Biochemist: What are we starting from, and how does it sit?

The target, proteasome assembly chaperone 4 from Galerucinae: MTKTSGEQHIEYVPSKLLTNIFQLDVLERKITCQVIKMKDSVIIYVNENDTPEFNNLALAMKDRYSSEPISTVLVGDFNEDFSKNTTSKLCKKLNKVVFLSCNVSQDRLLMPLLEKQIYEKIKSSPDMF

The starting nanobody: QVQLVESGGGSVQAGGSLRLSCAASGQTSSILLFGWFRQAPGKEREGVAALLVIVGQTYYADSVKGRFTVSLDNAKNTVYLQMNSLKPEDTALYYCAAVRNLGGGGGYPGAYLYWGQGTQVTVSA

Predicted complex (target, then binder):
């Protein structure tokens, strides 16, 4: 059990949300990536069937005490090693808090290739993230 | 700092309903996500539901889809978990969690994950 304390009024003010969409071909599978860009964070949705699914969510964020980001699976039965590792690498690459919802059938050959193509997209079109 | 205070746990028979509440206070304007987790005796803690605050998107574990609903009352900074059609396997200690963005607020890059104390839900056959 963990206790926390603190007290202040809450104000939620979403600024302009930018949604960027692109498609990748990975092992002849068509994968759609949707990116919601925010000031200090990014949400990345990865779907295969062009129908939005929201089956899982992982988080990565900077760690004060380590060069490696802290990552965790928040919801879903997504493969924990791939989910945490990919989200952590994206957090490090983008220097942002990253929420990743990857709704693609798990395949040990697919995930490294998908990760690589997302990295190449970050390099070629950094403004999308 | 963020403080999370849970309430609404209790005992109910299978098929019943409960509504959990989690009131957030403190520096809550930078909360990115509220989540609900649960831990049954002898099992690992698992994520049950989450809500990404800025976009309003919700997520549910397969075991609770269609039965549980997460929602947020922004005016009260209170997140809820409505649990319907409860089953004995839903018996667990339920925790509220929040992820707060630290950017712009004090020289600590990243985010913190805050936890409530937990509230017990017991579902009898």
């Amino acid at each position: 059990m963990t206790k926390t304390s603190g007290e202040q009024h809450i104000e939620y003010v979403p600024s302009k949300l930018l949604t960027n969409i692109f498609q990748l071909d990975v092992l002849e599978r068509k994968i759609t990536c949707q990116v919601i860009k925010m000031k200090d964070s990014v949400i990345i949705y990865v779907n295969e069937n062009d129908t939005p699914e929201f089956n899982n969510l992982a988080l990565a964020m900077k760690d004060r005490y380590s060069s490696e980001p802290i990552s965790t699976v928040l919801v879903g039965d997504f493969n924990e090693d791939f989910s945490k590792n990919t989200t952590s690498k994206l957090c490090k690459k983008l220097n942002k808090v990253v929420f990743l919802s990857c709704n693609v059938s798990q395949d040990r050959l697919l995930m490294p290739l998908l990760e690589k193509q997302i990295y190449e997209k970050i390099k070629s079109s950094p403004d999308m993230f | 700092q963020v403080q999370l205070v849970e309430s609404g746990g209790g005992s109910v028979q299978a098929g019943g309903s409960l509504r959990l509440s989690c009131a957030a206070s403190g520096q809550t304007s930078s909360i990115l996500l509220f989540g609900w987790f649960r831990q049954a005796p002898g099992k690992e803690r698992e994520g049950v539901a989450a809500l990404l605050v800025i976009v309003g998107q919700t997520y549910y574990a397969d075991s609770v889809k269609g039965r549980f609903t997460v929602s947020l009352d922004n005016a009260k900074n209170t997140v809820y978990l409505q649990m319907n059609s409860l089953k004995p396997e839903d018996t667990a200690l339920y925790y509220c969690a929040a992820v707060r963005n630290l950017g712009g607020g004090g020289g600590y890059p990243g985010a913190y994950l805050y936890w409530g104390q937990g509230t017990q839900v017991t579902v009898s056959a």

Structural biologist: The nanobody lies against a largely hydrophobic set of target strands. Its CDR1 meets the target's Leu74 and Phe99, CDR2 reaches Ile43, Tyr45, Phe54 and Leu57, and CDR3 touches Leu59 and Met61. Numbering is sequential along each chain. All structures and binding changes here are computed, not measured.

Biochemist: What does changing the binder's Gly103 to His do?

Structural biologist: Predicted binding is reduced. Both residues only graze the target's Asp40, and the nanobody repositions. This CDR3 stretch may need glycine's flexibility.

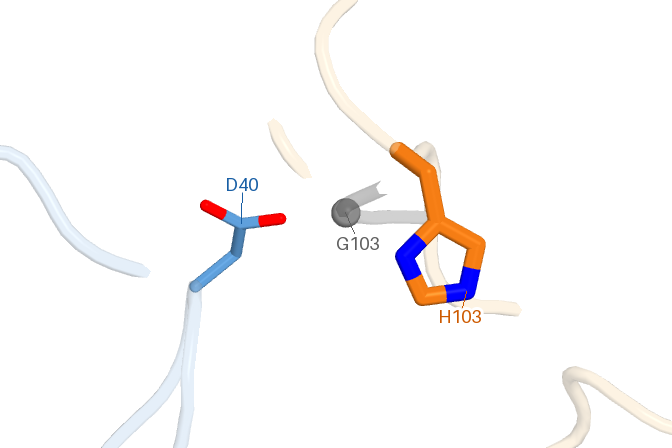
Gly103 to His near target Asp40, with the old side chain gray, the new one orange and the target blue. These views use one predicted model apiece and draw its polar contacts as dashes; only those that persist from model to model count as bonds in the text.

Biochemist: And Tyr112 to Val, also in CDR3?

Structural biologist: That is predicted to be harmful. A faint contact with the target's Met61 disappears and the binder shifts, though so small a loss hardly explains the result.

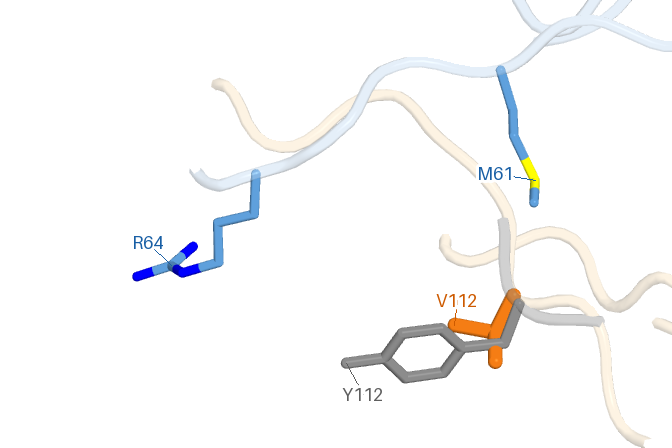
Tyr112 to Val, with target Met61 and Arg64.

Biochemist: What about Thr28 to Tyr in CDR1?

Structural biologist: Predicted binding is sharply reduced, and the mutant cannot be placed reliably. The threonine has no consistent target contact, so the contacts offer no explanation.

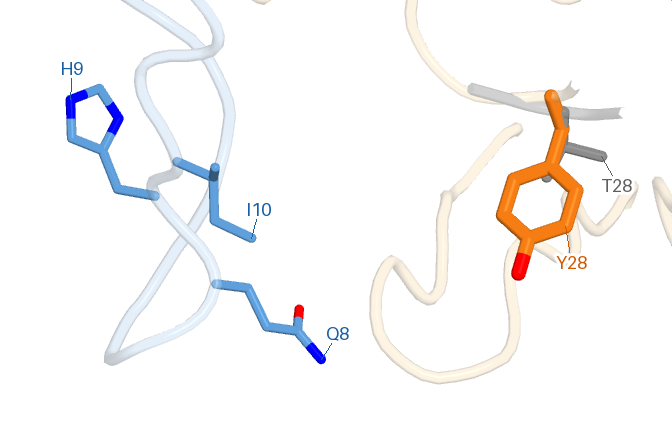
Thr28 to Tyr, with target Gln8, His9 and Ile10.

Biochemist: Suppose we combine Ile54 to Val, Tyr112 to Glu and Leu113 to Met.

Structural biologist: Predicted binding is improved, making this the best design so far. In CDR2, Val54 keeps the target's Leu17 and trades Pro14 for Met38. In CDR3, Glu112 still skims the target's Met61, while position 113 moves its light touch from Met61 to Leu74. The binder resettles, bringing its Pro109 against the target's Asn95. No single change can take the credit.

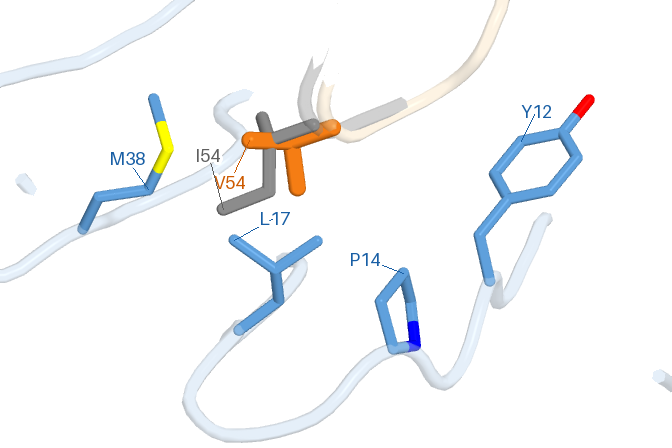
Ile54 to Val, with target Tyr12, Pro14, Leu17 and Met38.

Biochemist: Building on that, Ala111 to Val?

Structural biologist: The change is predicted to be harmful. Either CDR3 residue rests against the target's Met61 and Val97, but valine shifts the binder, suggesting little room for branching.

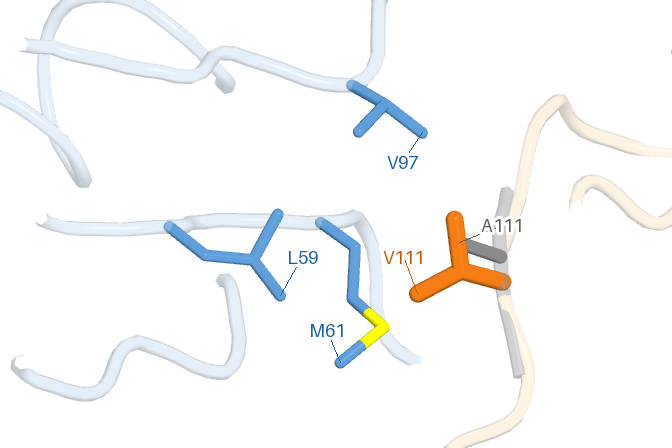
Ala111 to Val, with target Leu59, Met61 and Val97.

Biochemist: How does Asn101 to Tyr fare?

Structural biologist: It reduces predicted binding. In CDR3, asparagine brushes the target's Asp40, Ser41 and Val97, whereas tyrosine leans on Asp40 and hydrogen-bonds to it. The new bond evidently doesn't ensure a better interface.

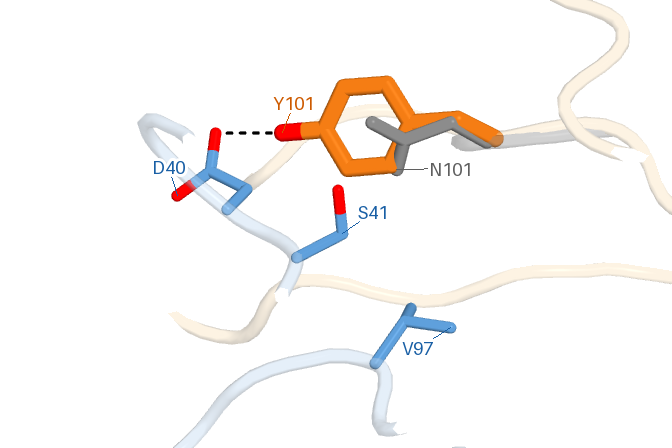
Asn101 to Tyr, with target Asp40, Ser41 and Val97.

Biochemist: And Phe34 to Tyr?

Structural biologist: It is predicted to be harmless, with no clear gain. Neither ring at this CDR1 position holds a contact with the target, so we keep phenylalanine.

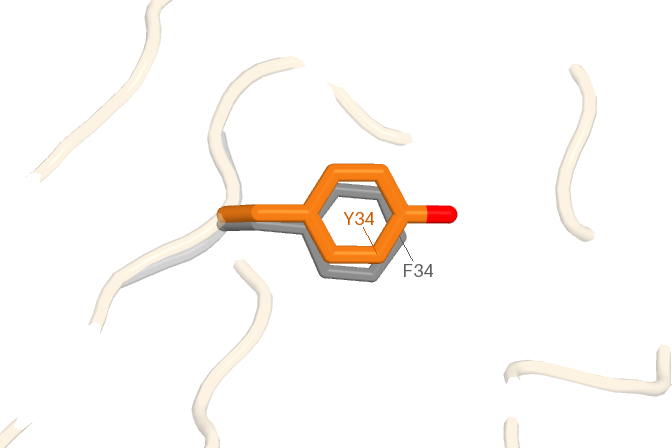
Phe34 to Tyr, with no target residue close enough to show.

Biochemist: Nearby, what about Leu32 to Phe?

Structural biologist: Predicted binding is greatly reduced. Leucine nestles against the target's Phe99, but the mutant has no dependable placement. A rigid, larger ring may not fit there.

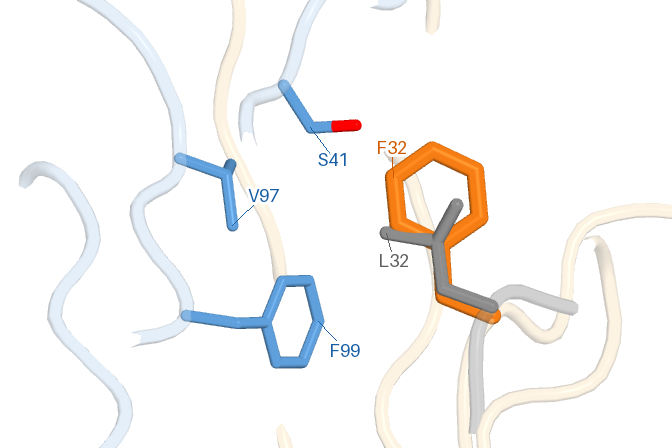
Leu32 to Phe, with target Ser41, Val97 and Phe99.

Biochemist: What happens with the binder's Val99 to Thr?

Structural biologist: That is predicted to be harmful. Both CDR3 residues touch the target's Leu59. Their shapes are similar, but threonine swaps a methyl for a hydroxyl, probably a poor match for a greasy neighbor.

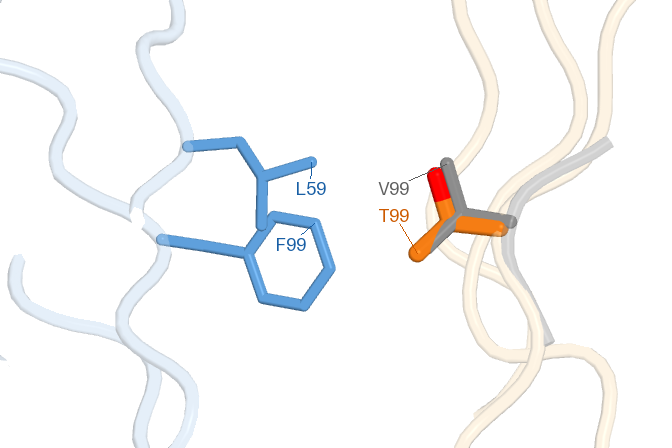
Binder Val99 to Thr, with target Leu59 and Phe99.

Biochemist: And Leu52 to Lys in CDR2?

Structural biologist: It is predicted to be very harmful. Leucine sits among the target's Ile43, Leu57 and Phe99, and with lysine no convincing complex emerges. Burying a charge in that hydrophobic cluster is the likely cost.

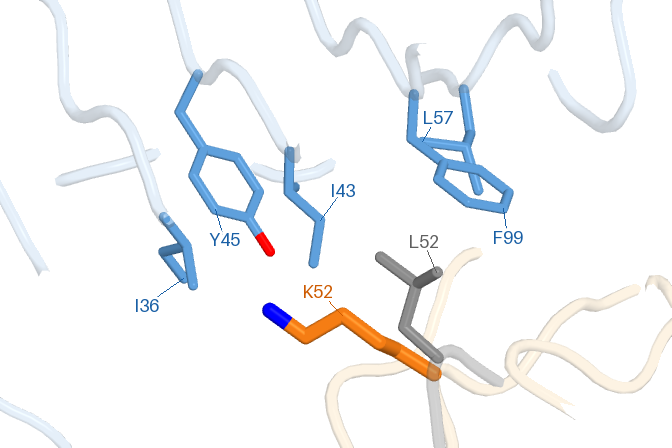
Leu52 to Lys, overlaid on the earlier pose, with target Ile36, Ile43, Tyr45, Leu57 and Phe99.

Biochemist: Back at position 112, Glu to Asp?

Structural biologist: Predicted binding is essentially unchanged. Glutamate skims the target's Met61, while aspartate forms a salt bridge with its Arg64. Water may compete for that pairing, limiting its value. Glutamate stays.

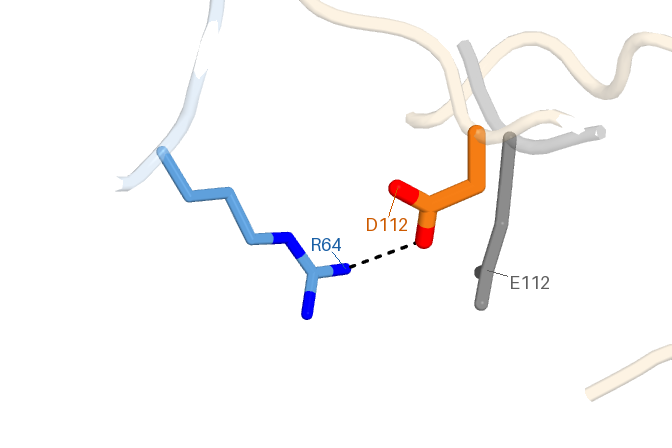
Glu112 to Asp, with target Arg64.

Biochemist: What about Tyr59 to Trp in CDR2?

Structural biologist: Predicted binding is much reduced. Tryptophan keeps the target's Phe54, Leu57 and Val75, loses Asn56, and hydrogen-bonds to Ser101 instead of Tyr45. The binder's Leu52 also loses target Leu57, and its Val55 loses target Ile43. The bigger ring seems to pry neighboring contacts apart.

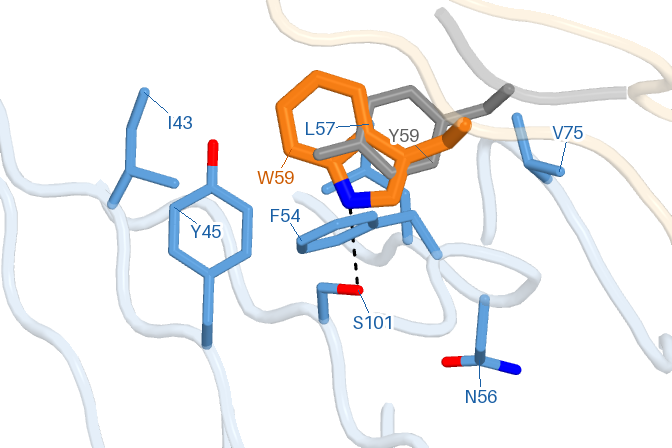
Tyr59 to Trp, with target Ile43, Tyr45, Phe54, Asn56, Leu57, Val75 and Ser101.

Biochemist: And Leu33 to Arg in CDR1?

Structural biologist: The change is predicted to be severely harmful. Leucine lies against the target's Leu74 and Phe99, and the mutant finds no trustworthy position. Arginine's long, positively charged side chain may be hard to accommodate there.

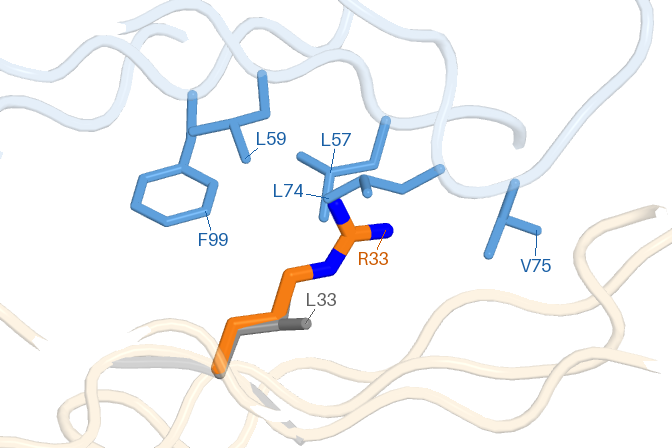
Leu33 to Arg, overlaid on the earlier pose, with target Leu57, Leu59, Leu74, Val75 and Phe99.

Biochemist: How about Phe34 to Tyr, Arg100 to Val and Asn101 to Ala together?

Structural biologist: Predicted binding is about unchanged, and none is carried forward. Binder positions 34 and 100 stay clear of the target, and alanine gives up only asparagine's glancing contacts with the target's Asp40, Ser41 and Val97.

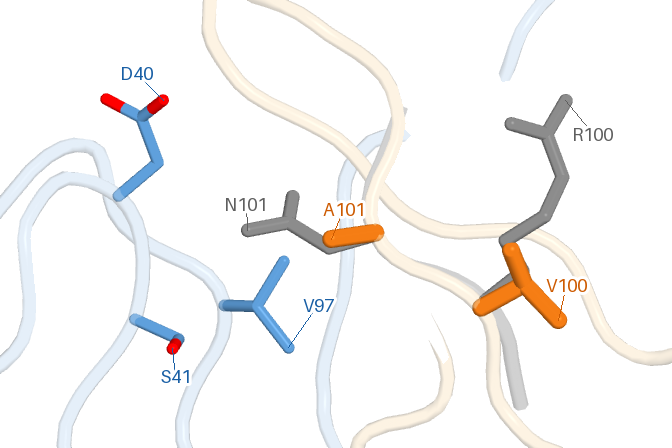
Asn101 to Ala and Arg100 to Val, with target Asp40, Ser41 and Val97.

Biochemist: What does Leu33 to Glu do?

Structural biologist: It is predicted to be helpful, and becomes the best design so far. Glutamate keeps the target's Leu74 and Phe99, presumably through its methylene groups. In the framework, the binder's Tyr60 gains a backbone-to-backbone hydrogen bond with target Phe54, and its Asp62 touches and hydrogen-bonds to target Asn55, though its Tyr59 loses target Asn56. The benefit may therefore be indirect. Given arginine's result, length or the sign of the charge seems to matter.

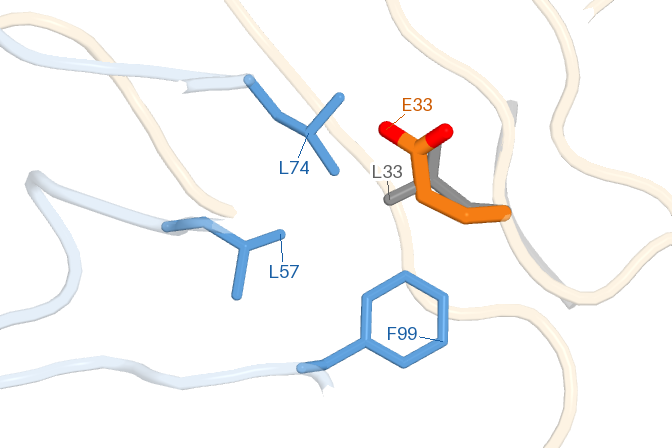
Leu33 to Glu, with target Leu57, Leu74 and Phe99.

Biochemist: From there, Leu32 to Pro, Val99 to Ile and Gly107 to Phe?

Structural biologist: Predicted binding is heavily reduced, and the mutant's placement is uncertain. Beforehand, Leu32 meets the target's Phe99, Val99 its Leu59, and Gly107 just reaches its Asn95. Proline could distort CDR1, or the larger residues crowd CDR3, but we can't separate their effects.

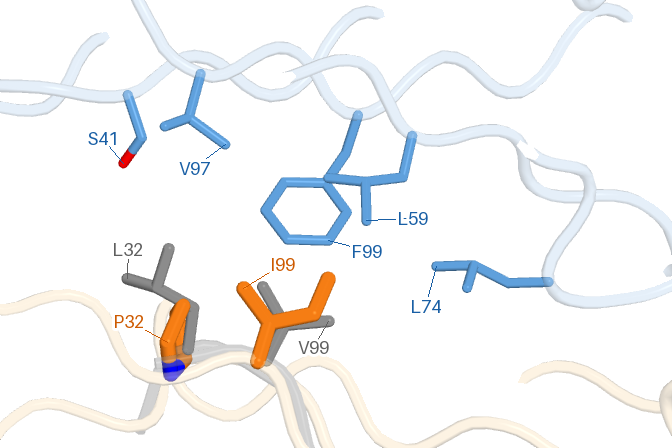
Binder Val99 to Ile and Leu32 to Pro, overlaid on the earlier pose, with target Ser41, Leu59, Leu74, Val97 and Phe99.

Biochemist: And Asn101 to His?

Structural biologist: That is predicted to be harmless, but no advance. Histidine makes fuller contact with the target's Asp40, which again appears to bring little. Asparagine stays.

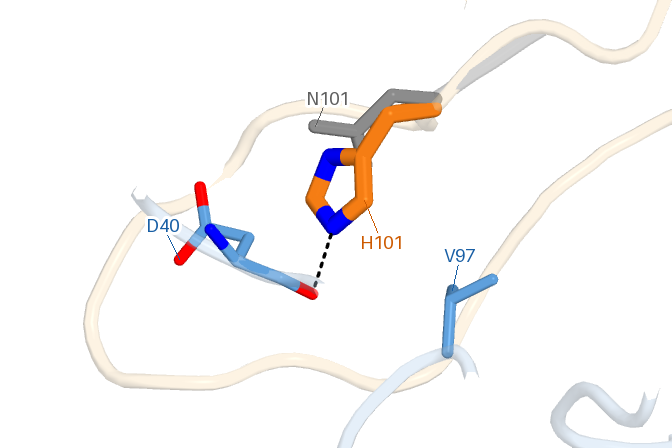
Asn101 to His, with target Asp40 and Val97.

Biochemist: What about Tyr59 to Phe?

Structural biologist: Predicted binding is improved, so we keep it. The ring still meets the target's Tyr45, Phe54, Leu57, Val75 and Ser101. The hydrogen bond to Tyr45 goes, and the binder's Gln57 now rests against that residue. The hydroxyl may cost more to bury than its bond repays.

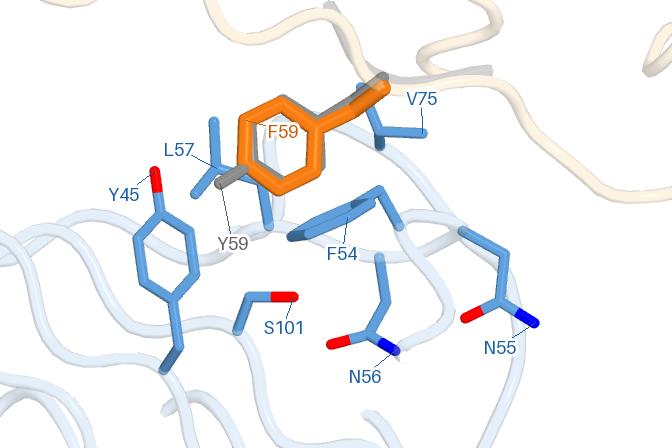
Tyr59 to Phe, with target Tyr45, Phe54, Asn55, Asn56, Leu57, Val75 and Ser101.

Biochemist: Which design is best overall?

Structural biologist: That last mutant, carrying Leu33 to Glu, Ile54 to Val, Tyr59 to Phe, Tyr112 to Glu and Leu113 to Met. Its predicted binding is greatly improved over the start, with a confidently modelled interface.

Its sequence is: QVQLVESGGGSVQAGGSLRLSCAASGQTSSILEFGWFRQAPGKEREGVAALLVVVGQTFYADSVKGRFTVSLDNAKNTVYLQMNSLKPEDTALYYCAAVRNLGGGGGYPGAEMYWGQGTQVTVSA

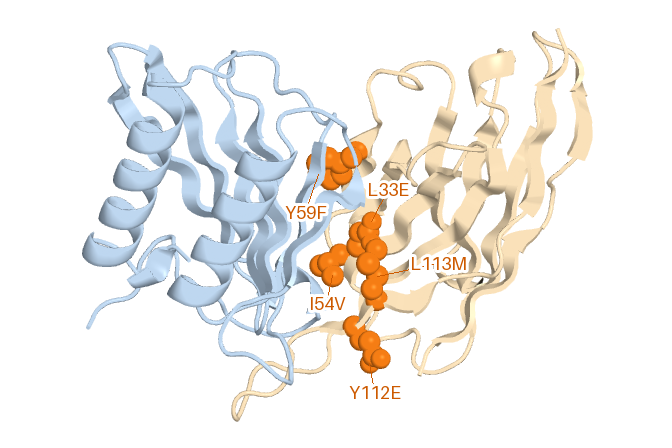
The final complex, with the target pale blue, the binder pale orange and the changed side chains as orange spheres.

Biochemist: So what does this target want from a binder?

Structural biologist: The predictions favor snug, moderately sized hydrophobic side chains: the binder's Leu32 on target Phe99, Leu52 among target Ile43, Leu57 and Phe99, Val99 on target Leu59, and small Ala111 against target Met61 and Val97. Binder position 59 prefers a plain phenyl ring beside target Tyr45 and Phe54, and position 33 prefers glutamate beside target Leu74 and Phe99. The binder's Val54, Val55, Phe37 and Met113 extend the hydrophobic contact, while its Tyr60 and Asp62 supply hydrogen bonds.

The predictions argue against larger side chains at binder positions 28, 32, 59, 103 and 111, lysine at 52, arginine at 33, threonine at 99, tyrosine at 101 and valine at 112. Added polar bonds to the target's Asp40 or Arg64 bring no predicted gain.